Mutating a nanobody against a resolvase/invertase-type recombinase catalytic domain

The target was a resolvase/invertase-type recombinase catalytic domain-containing protein from Bacillaceae.

Target sequence: MKKQTKAFGYFLVEKEFAESNHEYYQQIFKGFEEICKHKNLKLVKVYEDRFSDESKPQPTKELCKLIRKKNKGDYLINFALGRYMIMSPDGQLEII

Starting nanobody, numbered sequentially along the chain: EVQLVESGGGLVQAGGSLRLSCVASGIDSRSIVLAWYRQPPGNERDWVATILIGATYYADSVKGRFTVSRDNAKNTLYLQMNSLEPEDTATYYCWDLDYEIWGQGTLVTVSS

Predicted structure:
Amino acid sequence: MKKQTKAFGYFLVEKEFAESNHEYYQQIFKGFEEICKHKNLKLVKVYEDRFSDESKPQPTKELCKLIRKKNKGDYLINFALGRYMIMSPDGQLEII
Amino acid sequence: EVQLVESGGGLVQAGGSLRLSCVASGIDSRSIVLAWYRQPPGNERDWVATILIGATYYADSVKGRFTVSRDNAKNTLYLQMNSLEPEDTATYYCWDLDYEIWGQGTLVTVSS
């Protein structure tokens, strides 16, 4: 049986935004699913870091977990600035 | 073996500009997370900017003045620093999350 290529999602979000904008926040997660469906990828998990204080370094705890679980042949999809940024296993970057 | 080498630091007048470079060697050119930190004299190392797969993030103190970018073909991370202020005086370090390594740093001095 042929293995489906895996994808990992990442989203850094302001805590207050996530709590105040539930519907838009949920649509962002749906976007990860739709991208993976169109590219025939298995979405393993969307990892999320949340921040509340822009004067401090962005938290990376969940990003570090993602990096440790991701393999060389896996896709990485980041949502930031209203866009999805897709890194394929060969290092090519696509923005949609 | 993986190494990060910063360059481009120096002495500049307040209001001036500098462009820092961080060349990565010994890696696949596909590091996912790269960042700039700075250590002002006598202080702790502070975060400046991060680039993650084309997304860029900035500390509030540098937003609008600094721009981080990367050239994947050259395995090089850049920091364009404009409108420099004396408070920007620091040793600037490049950091790679994937390999958990730091560069040796490059000194930026901003005189008033």

Every structure described here, and every rise or fall in binding, was computed rather than measured.

1. The first design changed the binder's aspartate 28 (CDR1) and aspartate 98 (CDR3) to asparagine. The baseline, the starting nanobody, had no reliable pose from which to read contacts. Binding was evaluated for the pair, which hurt it in the prediction. Removing two negative charges left the pose uncertain.

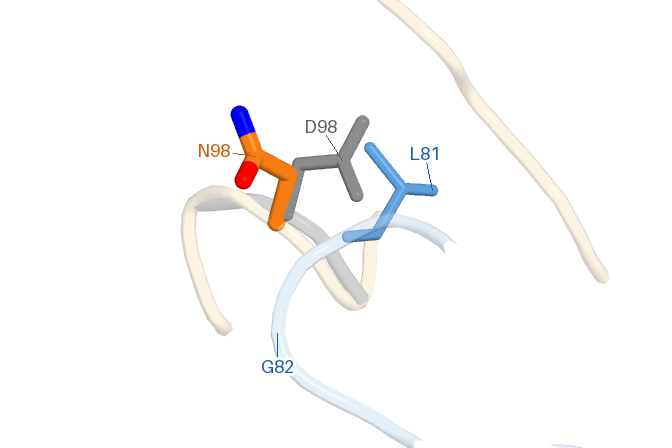
Aspartate 98 to asparagine near target Leu81 and Gly82, with the old binder laid onto the new pose, the old side chain gray, the new orange and target residues blue. These views use one predicted model apiece and draw its polar contacts as dashes; the description keeps to bonds found in a majority of the models.

2. Valine 33 (CDR1) went to isoleucine and leucine 52 (CDR2) to proline, neither with known contacts. Predicted binding went down. Proline restricts the backbone, but without a dependable pose the cause remained unclear.

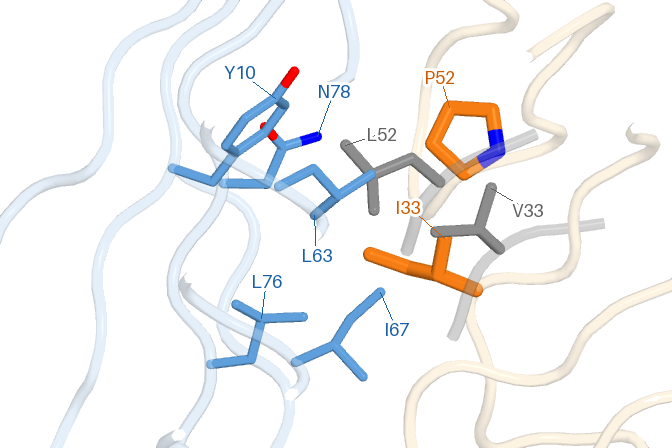
Leucine 52 to proline and valine 33 to isoleucine, with target Tyr10, Leu63 and Ile67.

3. Isoleucine 53 (CDR2) became leucine and glutamate 100 (CDR3) became tyrosine, again with no contacts to go on. In this mutant, computed target binding was diminished. No trustworthy pose emerged to explain why.

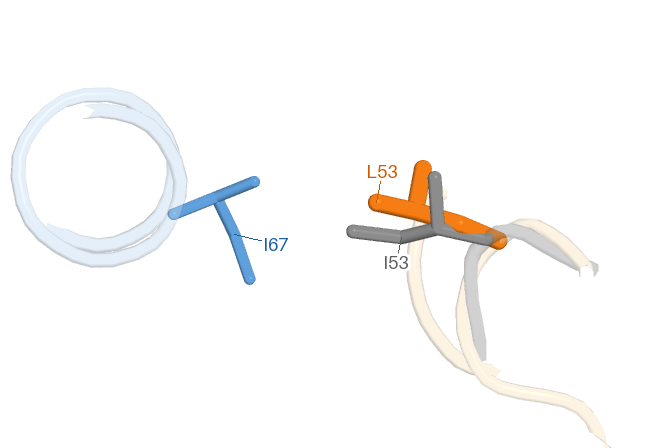
Isoleucine 53 to leucine near target Ile67, with the old binder laid onto the new pose.

4. Isoleucine 53 went to glycine and leucine 97 (CDR3) to histidine, replacing two hydrophobic side chains with no established partners. Afterward, the binder was predicted to hold the target more loosely than the baseline did. Its placement stayed unresolved.

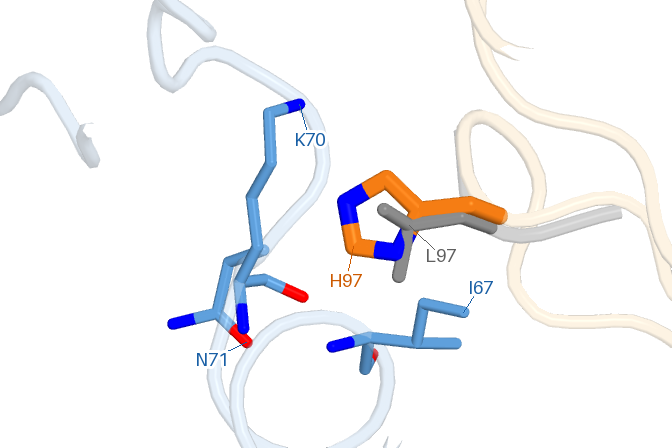
Leucine 97 to histidine near target Ile67, Lys70 and Asn71, with the old binder laid onto the new pose.

5. In CDR2, leucine 52 became phenylalanine and tyrosine 58 became methionine, both from unknown surroundings. Next to the baseline, this variant was predicted to bind far better, and it became the new baseline. A credible pose appeared: Phe52 packed against target Tyr10, Leu63 and Asn78 and made a backbone hydrogen bond to Asn78, while Met58 only grazed target Pro57. The ring plausibly anchored the loop on a largely hydrophobic patch, although neither mutation was tested alone.

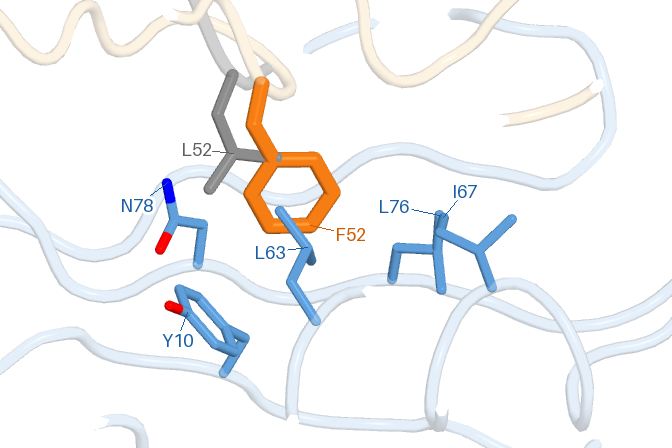
Leucine 52 to phenylalanine, with target Tyr10, Leu63 and Asn78.

6. Alanine 55 went to valine and tyrosine 57 to methionine, both in CDR2. Ala55 had rested on target Met85; Tyr57 had packed against target Leu12 and Pro59 and hydrogen-bonded to Asn78. Predicted affinity decreased sharply relative to the baseline, and the pose became uncertain. Methionine lacks tyrosine's ring and hydroxyl, and valine may have crowded Met85.

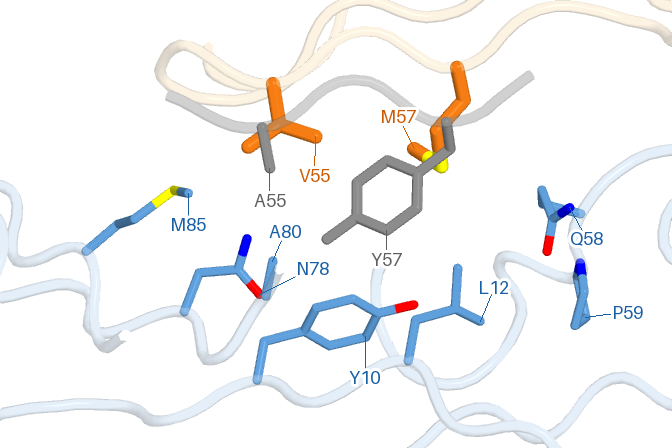
Tyrosine 57 to methionine and alanine 55 to valine, with target Leu12, Pro59, Asn78 and Met85.

7. Arginine 30 (CDR1), which only brushed target Gly91, became asparagine, and tyrosine 57 again became methionine. The pair hurt computed binding badly and left no reliable pose. Since this design and the last shared Met57, losing the tyrosine's packing and hydrogen bond was the likeliest cause.

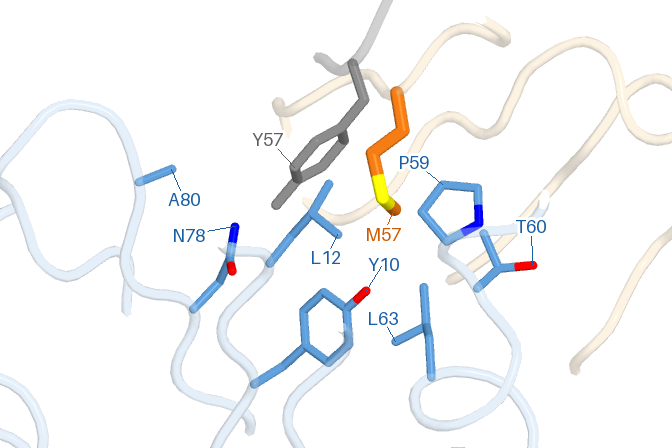
Tyrosine 57 to methionine, with target Leu12, Pro59 and Asn78.

8. Isoleucine 32 (CDR1) went to asparagine and leucine 97 to tyrosine. Ile32 had touched target Ile67, Lys70 and Leu76, and Leu97 had touched target Leu63, Cys64 and Ile67. Predicted binding went up, and both mutations entered the baseline. Asn32 retained Ile67 and Leu76. Tyr97 retained Leu63 and Cys64 and added a hydrogen bond to the backbone of target Pro59, which leucine's side chain cannot make and which may have helped. Elsewhere, binder Asp60 gained packing and a backbone hydrogen bond with target Ser55, binder Asp98 met Ile67, and binder Asp46 lost its salt bridge to target Lys56.

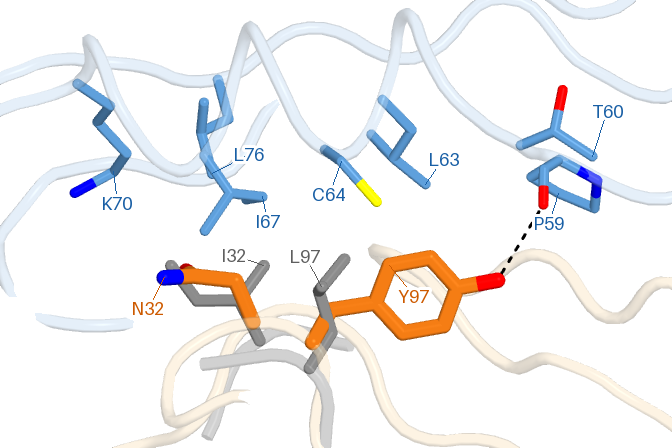
Leucine 97 to tyrosine and isoleucine 32 to asparagine, with target Pro59, Leu63, Cys64, Ile67 and Leu76.

9. Tyrosine 57, still against target Leu12, Pro59 and Asn78, became lysine, and aspartate 98, against target Ile67, became glycine. The mutant's modelled binding was greatly diminished, with no dependable pose. A flexible, charged chain was probably a poor substitute for the ring, and glycine may have loosened CDR3.

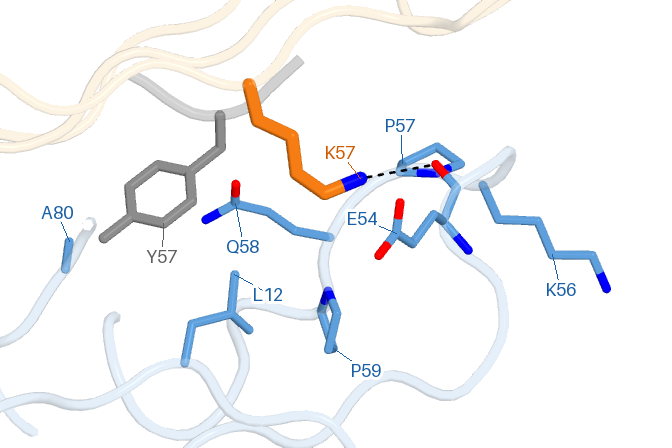
Tyrosine 57 to lysine, with target Leu12, Lys56 and Pro59.

10. Arginine 30, now grazing target Met87, went to serine, and tyrosine 97, which engaged target Pro59, Leu63 and Cys64, went to glycine. The binder was then predicted to hold on more loosely than the baseline. Ser30 made no lasting contact and Gly97 scarcely reached target Ile67. Binder Trp95 gained contact with Cys64, apparently too little to replace the tyrosine's packing and hydrogen bond.

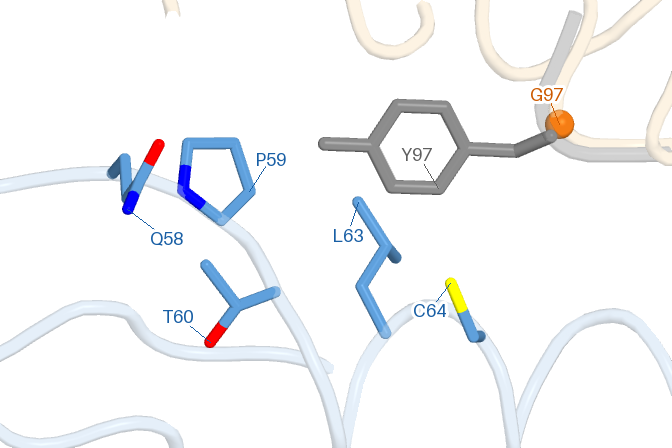
Tyrosine 97 to glycine, with target Pro59, Leu63 and Cys64.

11. Isoleucine 53, packed against target Leu76, Asn78 and Met87, became leucine, and tyrosine 57, against target Leu12, Pro59 and Asn78, became threonine. Next to the baseline, the variant was predicted to bind worse. It adopted a different pose, with Leu53 on target Tyr10, Leu63, Leu76 and Asn78, and Thr57 on Gly91. Threonine was probably too short to hold the tyrosine's site.

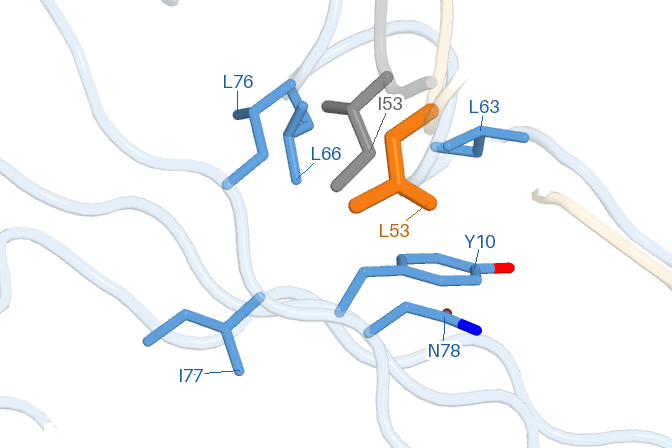
Isoleucine 53 to leucine near target Tyr10, Leu63, Leu76 and Asn78, with the old binder laid onto the new pose.

12. Tyrosine 97 went to histidine and aspartate 98 to proline. Between them, the old residues had contacted target Pro59, Leu63, Cys64 and Ile67. Computed affinity fell far below the baseline's, and the pose was no longer reliable. Histidine may not have reached Pro59, and proline may have distorted CDR3.

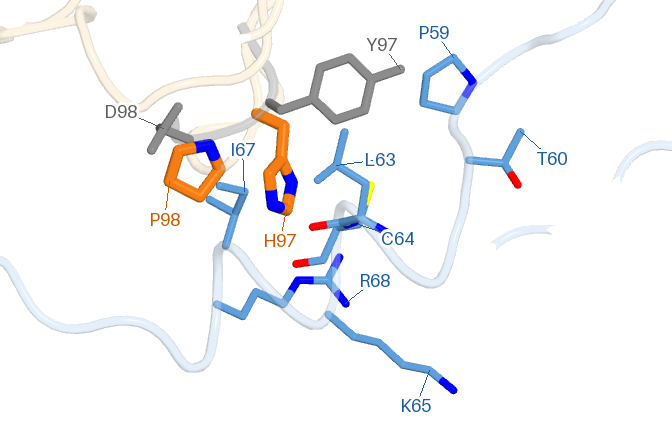
Tyrosine 97 to histidine and aspartate 98 to proline, laid onto the earlier pose beside target Pro59, Leu63, Cys64 and Ile67.

13. Isoleucine 53, on target Leu76, Asn78 and Met87, became leucine, and aspartate 98, on target Ile67, became threonine. On evaluation, the pair helped predicted binding and was carried forward. Leu53 kept those neighbors and added Ile77, while Thr98 made a backbone hydrogen bond to target Arg68. Binder Asp46 regained its salt bridge to Lys56, and binder Trp95 packed against Cys64. However, binder Asn32 left Leu76, binder Val33 left Leu63, and binder Arg30 approached the like-charged target Lys72. The added contacts presumably outweighed these costs, but neither mutation could be credited alone.

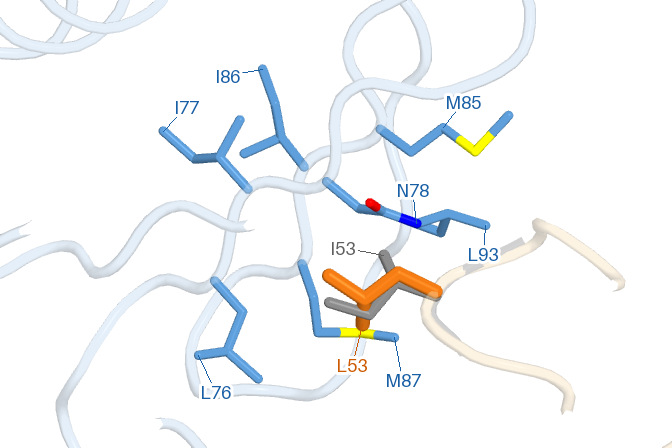
Isoleucine 53 to leucine, with target Leu76, Ile77, Asn78 and Met87.

14. In CDR2, glycine 54, lightly touching target Met85 and Leu93, went to proline, and alanine 55, on Met85, went to leucine. Predicted binding dropped steeply, and the pose became doubtful. The loop may have needed glycine's flexibility, alanine's small size, or both.

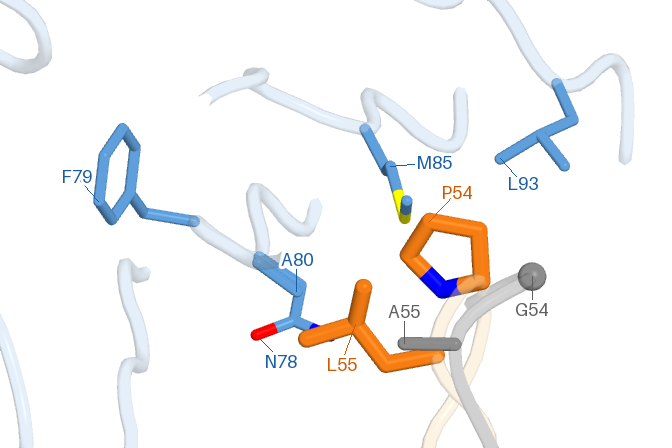
Alanine 55 to leucine and glycine 54 to proline, laid onto the earlier pose beside target Met85 and Leu93.

15. Aspartate 28, grazing target Lys72, became alanine, and phenylalanine 52 became tryptophan. Phe52 had nestled among target Tyr10, Leu63, Ile67, Leu76 and Asn78. The mutant's computed binding was severely diminished, with no credible pose. The larger ring probably overfilled the site, though losing a negative charge near Lys72 could have contributed.

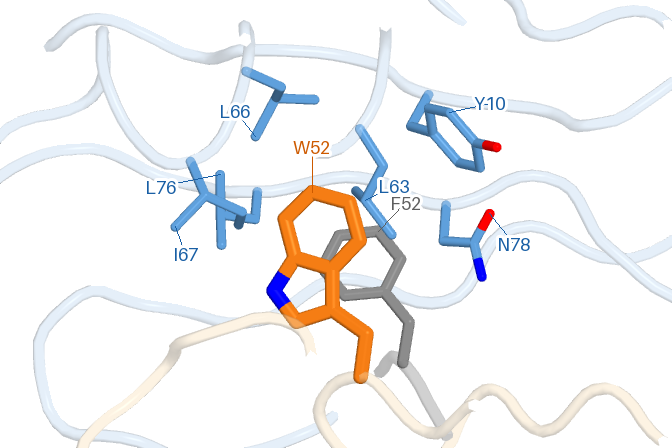
Phenylalanine 52 to tryptophan, laid onto the earlier pose beside target Tyr10, Leu63, Ile67, Leu76 and Asn78.

16. Alanine 55, on target Met85, went to tryptophan, and tyrosine 57, on target Leu12, Pro59 and Asn78, went to asparagine. The binder was then predicted to hold on far more loosely than the baseline, and its placement was uncertain. Tryptophan likely crowded Met85, while asparagine offered hydrogen bonding without the ring's packing.

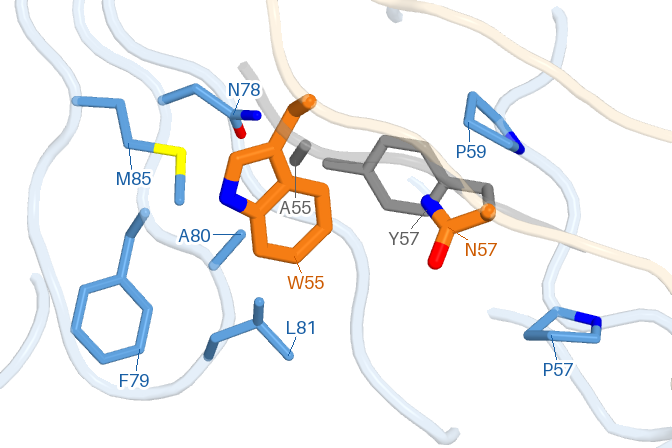
Tyrosine 57 to asparagine and alanine 55 to tryptophan, laid onto the earlier pose beside target Pro59, Asn78 and Met85.

Design 13 was the best overall, with a confidently modelled interface and far better predicted binding than the start. It carried Asn32, Phe52, Leu53, Met58, Tyr97 and Thr98.

Final sequence: EVQLVESGGGLVQAGGSLRLSCVASGIDSRSNVLAWYRQPPGNERDWVATIFLGATYMADSVKGRFTVSRDNAKNTLYLQMNSLEPEDTATYYCWDYTYEIWGQGTLVTVSS

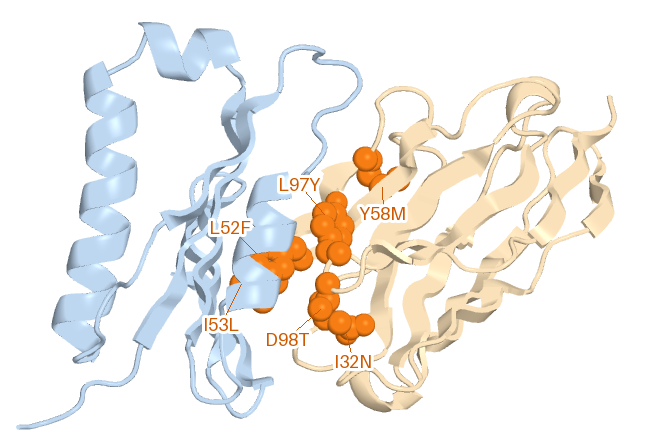
The whole final complex, with the target pale blue, the binder pale orange and side chains that differ from the start as orange spheres.

For this target, the predictions favored a CDR2 that combined hydrophobic packing with hydrogen bonds to target Asn78. That meant phenylalanine at binder position 52, among target Tyr10, Leu63, Ile67 and Leu76; an aliphatic side chain at 53, against Leu76 and Met87; small residues at 54 and 55, beside Met85; and tyrosine at 57, against Leu12 and Pro59.

In CDR3, they favored Tyr97 spanning target Pro59 to Cys64, with Thr98 hydrogen-bonded and Glu100 salt-bridged to target Arg68. The binder's framework residues Tyr37, Asp46, Trp47 and Asp60 held the target loop from Ser55 to Gln58.

The predictions argued against replacing Tyr57, shrinking Tyr97, enlarging Phe52 or Ala55, and placing proline at 52, 54 or 98. Because mutations always came in pairs, each of these preferences remained an inference.